# A nanobody interface with a DUF465 domain-containing protein

## The starting interface

The starting design was a nanobody modelled against a DUF465 domain-containing protein from Gammaproteobacteria, where it lay across two helices and the loop joining them. Every structure and binding change described here was predicted by computation, and none was observed experimentally.

Target sequence: MLGENHSLNSDFPELKDTIAALNKNDTTFAEKAKEYEELDKEIRVLELKDAPIDDEAMHQLKHDRAVLKDVLYQRLLSESK

Starting nanobody: QWQLVESGGGLVQAGGSLRLSCTASGFGRRVYMYGWYRQTAGNEREWVAFILNTGHILYADSVKGRFTISRDNAKNTVYLQMNSLKPEDTAVYYCATFAESYGDSERYRFYWGQGTPVTVSS

The predicted pose of the binder on its target:
């Protein structure tokens, strides 16, 4: 079964309960978290399958993943205050 | 079997616009992304744009702000709207997809169309 929250839970193990609560109670967070997980999965597929995509394109994908992660992290921090 | 069919290429004056289309068939739900590449004589194929299965979009710096990729999932068609065209955009434009191999969900391949030529005259 897909572990849709494994990337966030692996990234922020100390915030697992907060992640679960926000996924249940905050639709904007849940949508962004899904977006992050899907993008991460897509990047992993491209890397694992050695897809011959340009370095520029891969760099942009990884940058966009990092931006999503940071947005999610800031939301998690605001909730734990 | 699978097909990628490009259309919409042609001759246009600098500053003009063209819309390229690429219709995919035979891939089903095994497509991970669609893209456009272009190639000029004597050069390697150059990446232009990608749209991922989730709708995430990327552009090469050389076309940002001028080109727009979009997708119509109901028609399995990807578009490249090219505005403010320059002579250096002259190339053969190829539709590409990254998709699972037929019969093997663990193997992925790039699939290419035959190309549609675009000429931008000054």
């Amino acid at each position: 079964m897909l572990g849709e929250n494994h990337s966030l839970n692996s990234d922020f193990p100390e915030l697992k309960d907060t992640i679960a609560a926000l996924n249940k109670n905050d639709t904007t967070f849940a949508e962004k978290a899904k977006e992050y997980e899907e993008l991460d999965k897509e990047i992993r597929v491209l890397e694992l399958k050695d897809a011959p995509i340009d370095d520029e394109a891969m760099h942009q994908l990884k940058h966009d993943r990092a931006v999503l992660k940071d947005v999610l992290y800031q939301r998690l921090l605001s909730e734990s205050k | 079997q699978w097909q990628l069919v490009e259309s919409g290429g042609g001759l246009v004056q600098a500053g003009g616009s063209l819309r390229l289309s690429c219709t995919a068939s035979g891939f089903g739900r095994r497509v991970y992304m669609y893209g456009w590449y272009r190639q000029t004589a004597g050069n390697e194929r150059e990446w232009v744009a990608f749209i991922l299965n989730t709708g995430h979009i990327l552009y090469a710096d050389s076309v940002k702000g001028r080109f727009t990729i979009s997708r119509d999932n109901a028609k399995n068609t990807v578009y490249l709207q090219m505005n403010s065209l320059k002579p250096e955009d002259t190339a053969v434009y190829y539709c590409a997809t990254f998709a699972e191999s037929y019969g093997d969900s663990e193997r992925y391949r790039f699939y290419w169309g035959q190309g549609t030529p675009v000429t931008v005259s000054s």

Residues are numbered sequentially along each chain, not by an antibody scheme, and belong to the binder unless assigned to the target.

The second complementarity-determining region (CDR2) bridged the helices, with Thr54 hydrogen-bonded to target Glu42, His56 to target Asp64, and Leu52 and Leu58 resting against target Leu61. In the framework, Trp47 lay along the start of the later helix, and Tyr37 hydrogen-bonded to target Asp54. CDR1 touched target Val45 and Leu46, while the aromatic residues of CDR3 covered the end of the earlier helix and the loop.

## The helical face and the surrounding CDRs

The first change, leucine 58 to isoleucine, was predicted to be affinity-enhancing and was kept. Isoleucine retained the contacts with target Gln60 and Leu61 and also reached target Ala57, suggesting that earlier branching suited this surface. Lys64 replaced the Tyr59 backbone as the hydrogen-bond partner of target Gln60.

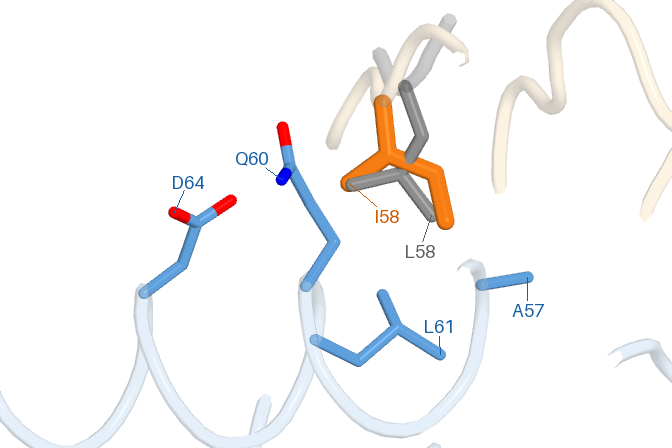
Leucine 58 (gray) to isoleucine (orange), with target Ala57, Gln60, Leu61 and Asp64 in blue. These views use one predicted model apiece and draw its polar contacts as dashes; the text goes by what most predictions agree on, which may be fewer bonds.

With histidine 56 to leucine, predicted engagement of the target waned sharply relative to the best design so far. Histidine had rested against target Leu39 while hydrogen-bonding to target Asp64, a bond that a leucine side chain cannot make. The variant could not be placed reliably, so its contacts remained unknown.

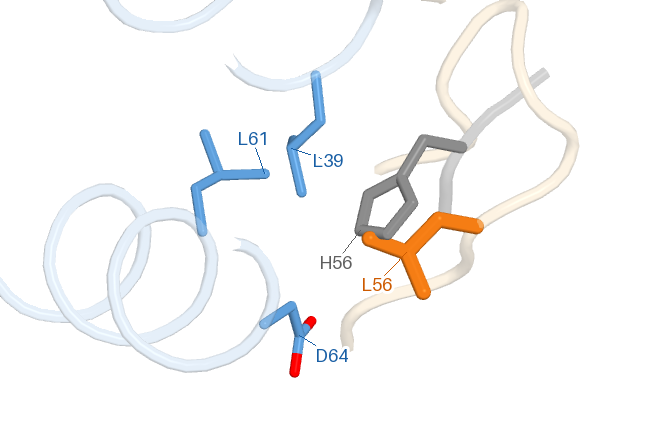
Histidine 56 to leucine, with target Leu39, Leu61 and Asp64.

With the best design so far as the baseline, threonine 54 to serine raised computed affinity and was carried forward. After the first round, threonine had still touched target Glu38 and Glu42 but no longer hydrogen-bonded to the latter. Serine bonded to that glutamate through both side chain and backbone, joined by the Asn53 backbone, perhaps because losing a methyl group let the turn settle around the carboxylate. Target Gln60 switched back from Lys64 to Tyr59.

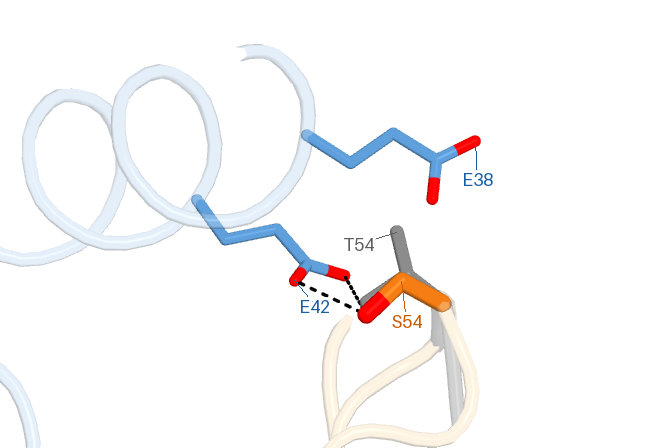
Threonine 54 to serine, with target Glu38 and Glu42.

By the model's reckoning, tyrosine 32 to leucine gave a stronger binder, which became the best design so far. Both side chains lay against target Val45. An aliphatic residue is a reasonable partner for valine, but the unchanged contacts did not explain the gain.

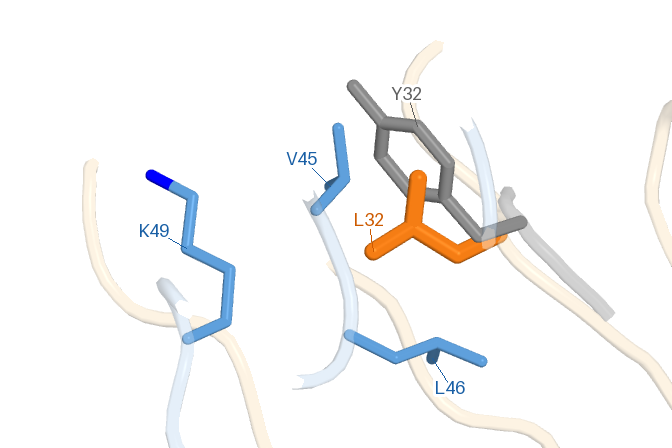
Tyrosine 32 to leucine, with target Val45, Leu46 and Lys49.

The variant changing arginine 109 to histidine was expected to bind far more weakly than the best design so far. Neither residue made steady contact with the target, yet Tyr37 lost its hydrogen bond to target Asp54. An indirect effect on the shape of CDR3 was possible, though the contacts did not establish one.

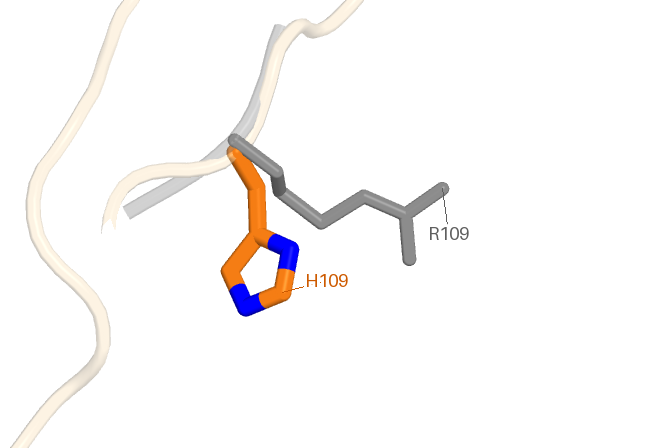
Arginine 109 to histidine, with the old binder laid onto the new pose and no target residue near enough to draw.

Histidine 56 to asparagine was classed by the model as strongly affinity-reducing. Asparagine still touched target Leu39 but neither packed against nor bonded to target Asp64. Polarity alone seemed insufficient without the reach and geometry of the imidazole ring.

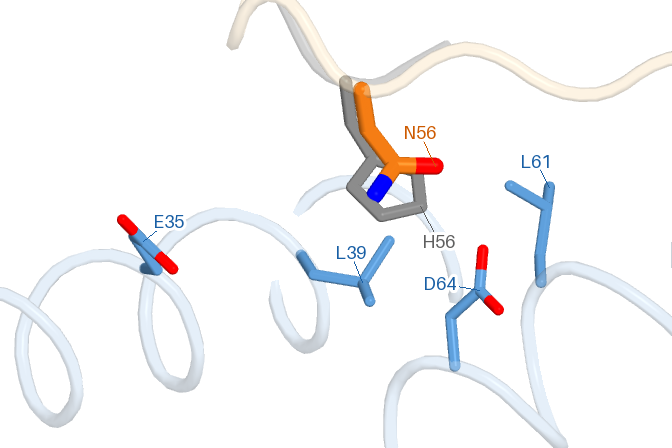
Histidine 56 to asparagine, with target Glu35, Leu39, Leu61 and Asp64.

Modelled engagement fell steeply when the next round changed isoleucine 58 to glutamine. The amide gained a hydrogen bond to target Asp64, but contact with target Ala57 disappeared. The framework also loosened, as Tyr37 lost its bond to target Asp54 and Trp47 left target Glu56 and Gln60. The added bond apparently could not offset these losses.

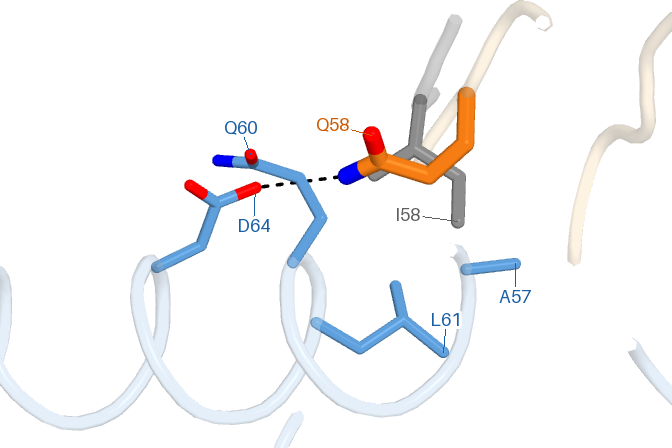
Isoleucine 58 to glutamine, with target Ala57, Gln60, Leu61 and Asp64.

## CDR3 and the CDR2 turn

Against the best design so far, tyrosine 108 to valine greatly lowered predicted affinity. The tyrosine had lain against target Lys49, whose long aliphatic stem suits an aromatic face, whereas valine touched target Val45. The binder shifted, gaining a salt bridge from Arg30 to target Glu38 but losing the same framework contacts as in the preceding round.

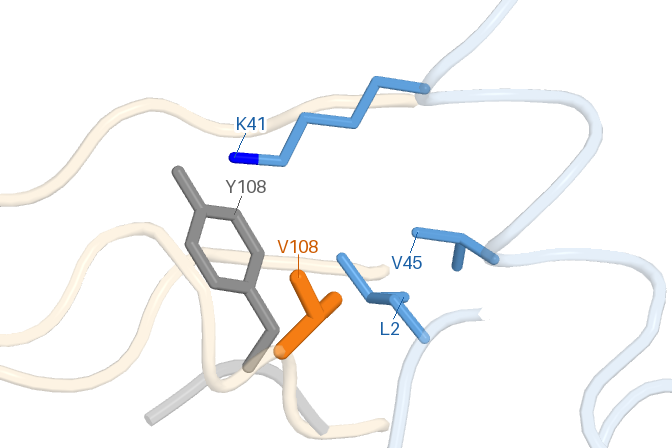
Tyrosine 108 to valine, with the old binder laid onto the new pose beside target Leu2, Lys41 and Val45.

The model judged the variant changing phenylalanine 110 to alanine a weaker binder than the best design so far. The ring had covered Pro52 and Ile53 in the target's loop, while alanine only grazed target Asp50. The binder again moved and lost Tyr37 and Trp47 contacts, suggesting that the ring helped to fix its orientation.

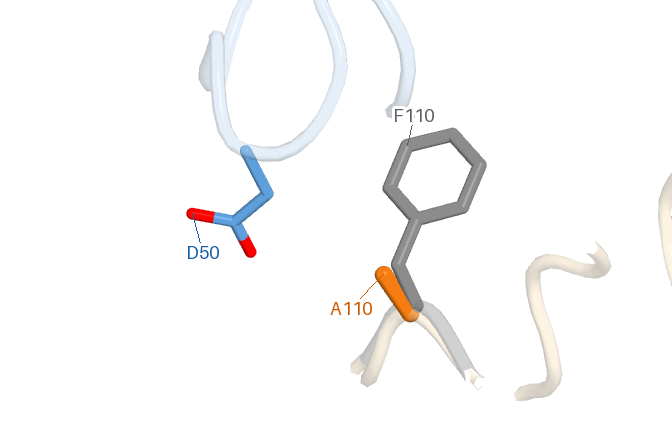
Phenylalanine 110 to alanine, with the old binder laid onto the new pose beside target Asp50.

After the change of asparagine 53 to lysine, the nanobody was expected to bind about as tightly as the best design so far, and asparagine was retained. Both residues bonded to target Glu42 through the backbone, which probably made the side chain less important. Positive charge brought no evident benefit despite the acidic neighbour.

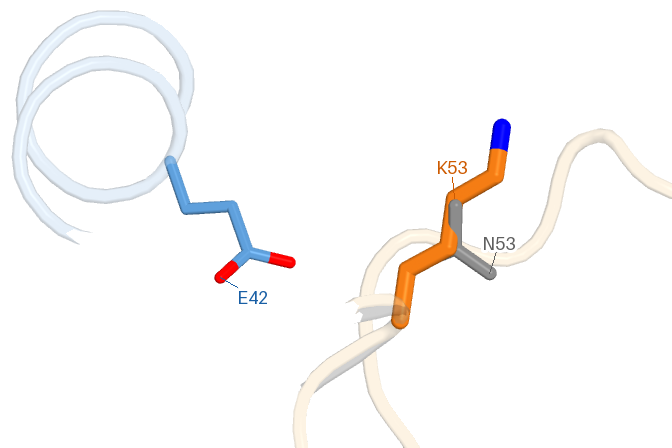
Asparagine 53 to lysine, with target Glu42.

## Packing across the helices and the connecting loop

The prediction for isoleucine 58 to histidine was strongly affinity-reducing. Isoleucine had fitted against target Ala57, Gln60 and Leu61, and a flat, polar ring may have matched that surface poorly. No dependable bound arrangement emerged to test this reading.

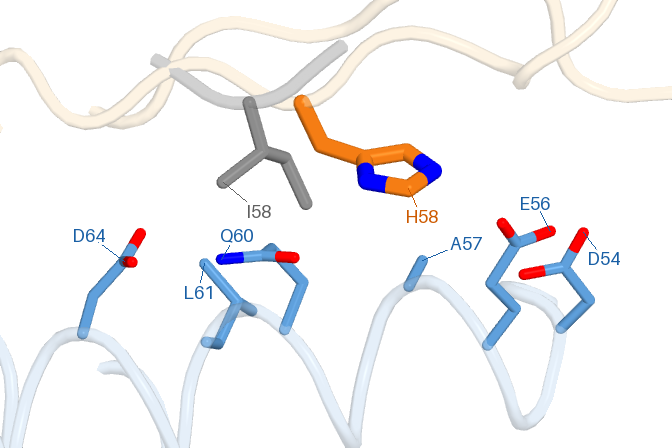
Isoleucine 58 to histidine, with target residues including Ala57, Gln60, Leu61 and Asp64.

Computed engagement waned greatly on changing phenylalanine 98 to isoleucine. Phenylalanine had spanned target Leu46, Lys49, Ala51 and Pro52, where helix gives way to loop, but isoleucine merely brushed target Val45, Leu46 and Ala51. The pose shifted and framework contacts were lost, implying that this site needed the breadth of the ring as well as its hydrophobicity.

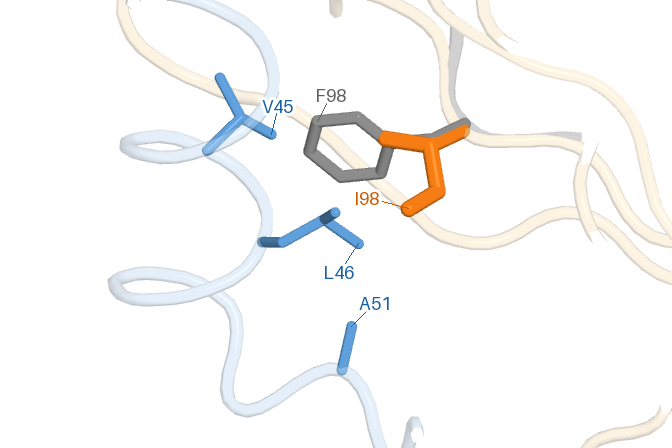
Phenylalanine 98 to isoleucine, with the old binder laid onto the new pose beside target Val45, Leu46 and Ala51.

Histidine 56 to phenylalanine took predicted affinity far below that of the best design so far. The new ring touched target Glu35, Leu39 and Leu68 but could not hydrogen-bond to target Asp64. Tyr37 also lost its bond, and Trp47 left target Gln60. Together with leucine and asparagine, this result suggested that histidine mattered for combining packing with a well-placed polar group.

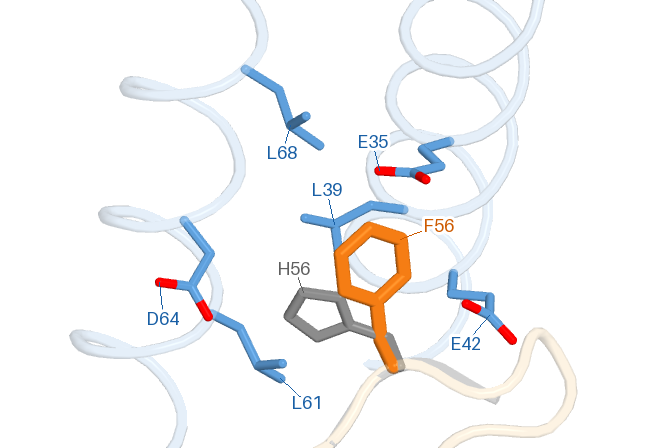
Histidine 56 to phenylalanine, with target residues including Glu35, Leu39, Asp64 and Leu68.

By the model's estimate, leucine 52 to isoleucine produced a much weaker binder than the best design so far. Leucine had bridged the helices between target Glu42 and Leu61, whereas isoleucine reached only the glutamate, and Trp47 lost contact with target Gln60. The exchange favored at position 58 thus seemed to put the branch in the wrong place here.

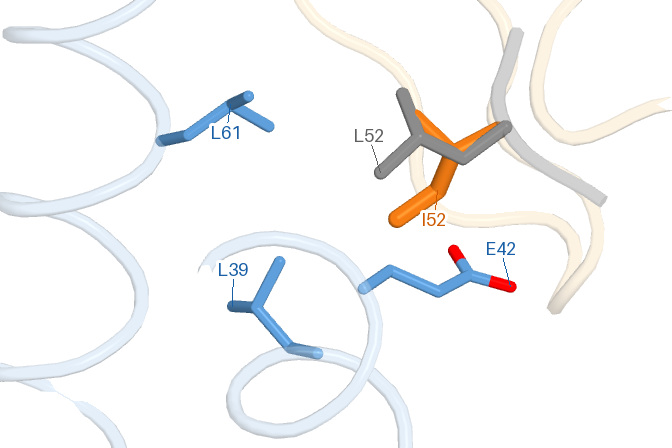
Leucine 52 to isoleucine, with target Leu39, Glu42 and Leu61.

Changing phenylalanine 110 to valine was expected to weaken binding relative to the best design so far. Valine met target Asp50 and Ala51 instead of target Pro52 and Ile53. In the shifted pose, Tyr37 traded target Asp54 for the backbone of target Ala51, and Trp47 lost part of its packing. Like alanine, valine appeared too small to hold the original arrangement.

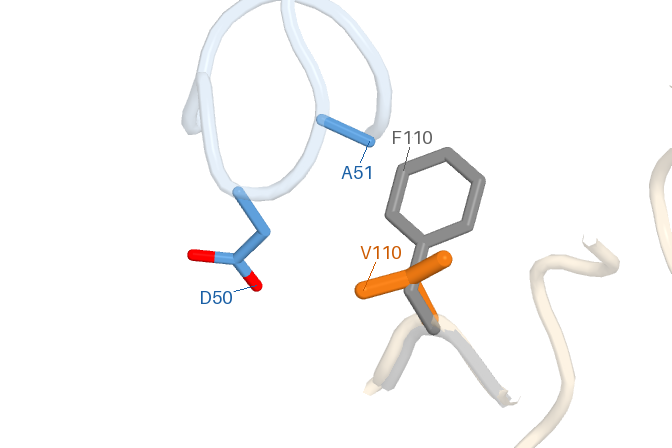
Phenylalanine 110 to valine, with the old binder laid onto the new pose beside target Asp50 and Ala51.

Isoleucine 58 to tyrosine was modelled as strongly affinity-reducing. Tyrosine gave up target Ala57 and hydrogen-bonded to target Asp64, while His56 lost its hold on that aspartate and Tyr37 its bond to target Asp54. The new bond seemed to come at the expense of existing ones.

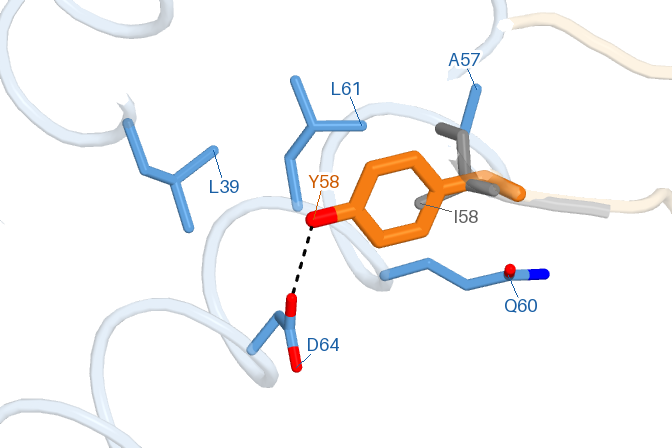
Isoleucine 58 to tyrosine, with target Leu39, Ala57, Gln60, Leu61 and Asp64.

Predicted engagement declined with phenylalanine 110 to tryptophan. The indole stayed against target Pro52 and hydrogen-bonded to its backbone but missed target Ile53. Trp47 left target Gln60, and the Asp61 backbone lost its bond to target Glu56. All the replacements at this position, smaller or larger, forfeited target Ile53, which pointed to a need for a particular shape.

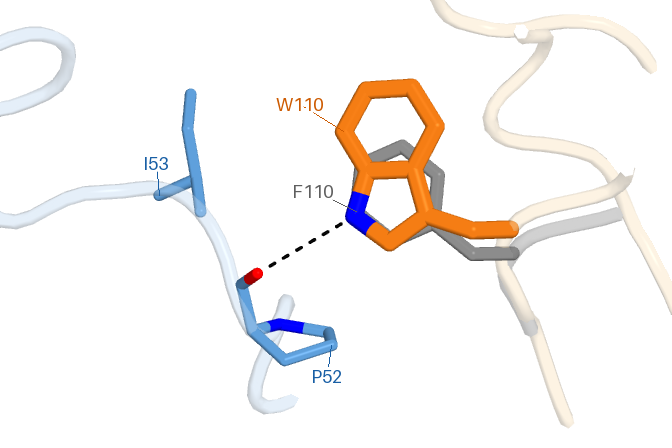
Phenylalanine 110 to tryptophan, with target Pro52 and Ile53.

## The interface as a whole

The best design overall combined leucine 58 to isoleucine, threonine 54 to serine and tyrosine 32 to leucine. It was predicted to bind far better than the starting design, and its interface was modelled with confidence.

Final nanobody: QWQLVESGGGLVQAGGSLRLSCTASGFGRRVLMYGWYRQTAGNEREWVAFILNSGHIIYADSVKGRFTISRDNAKNTVYLQMNSLKPEDTAVYYCATFAESYGDSERYRFYWGQGTPVTVSS

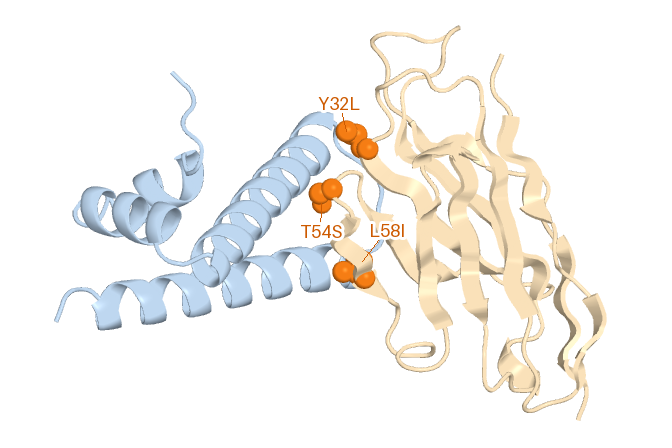
The final complex, with the target in pale blue, the binder in pale orange and the changed side chains as orange spheres.

The predictions favored closely fitted aliphatic side chains on the helices: leucine at 32 against target Val45, leucine at 52 reaching target Leu61, and isoleucine at 58 reaching target Ala57. The target's acidic residues were best met by well-placed hydrogen bonds, from serine at 54 and the adjacent backbone to target Glu42, and from histidine at 56 to target Asp64. In and beside the target's loop, the preference was for aromatic partners, namely Phe98, Tyr108 and Phe110. Tyr37 and Trp47 were never varied, but loss of their contacts accompanied many of the predicted declines.

The predictions argued against shrinking the CDR3 rings, enlarging position 110, moving the branch at 52, or replacing His56 or Arg109, even though the arginine had no steady target contact. They also disfavored polar or aromatic residues at 58, where an added hydrogen bond appeared to be worth less than the packing and bonds it displaced.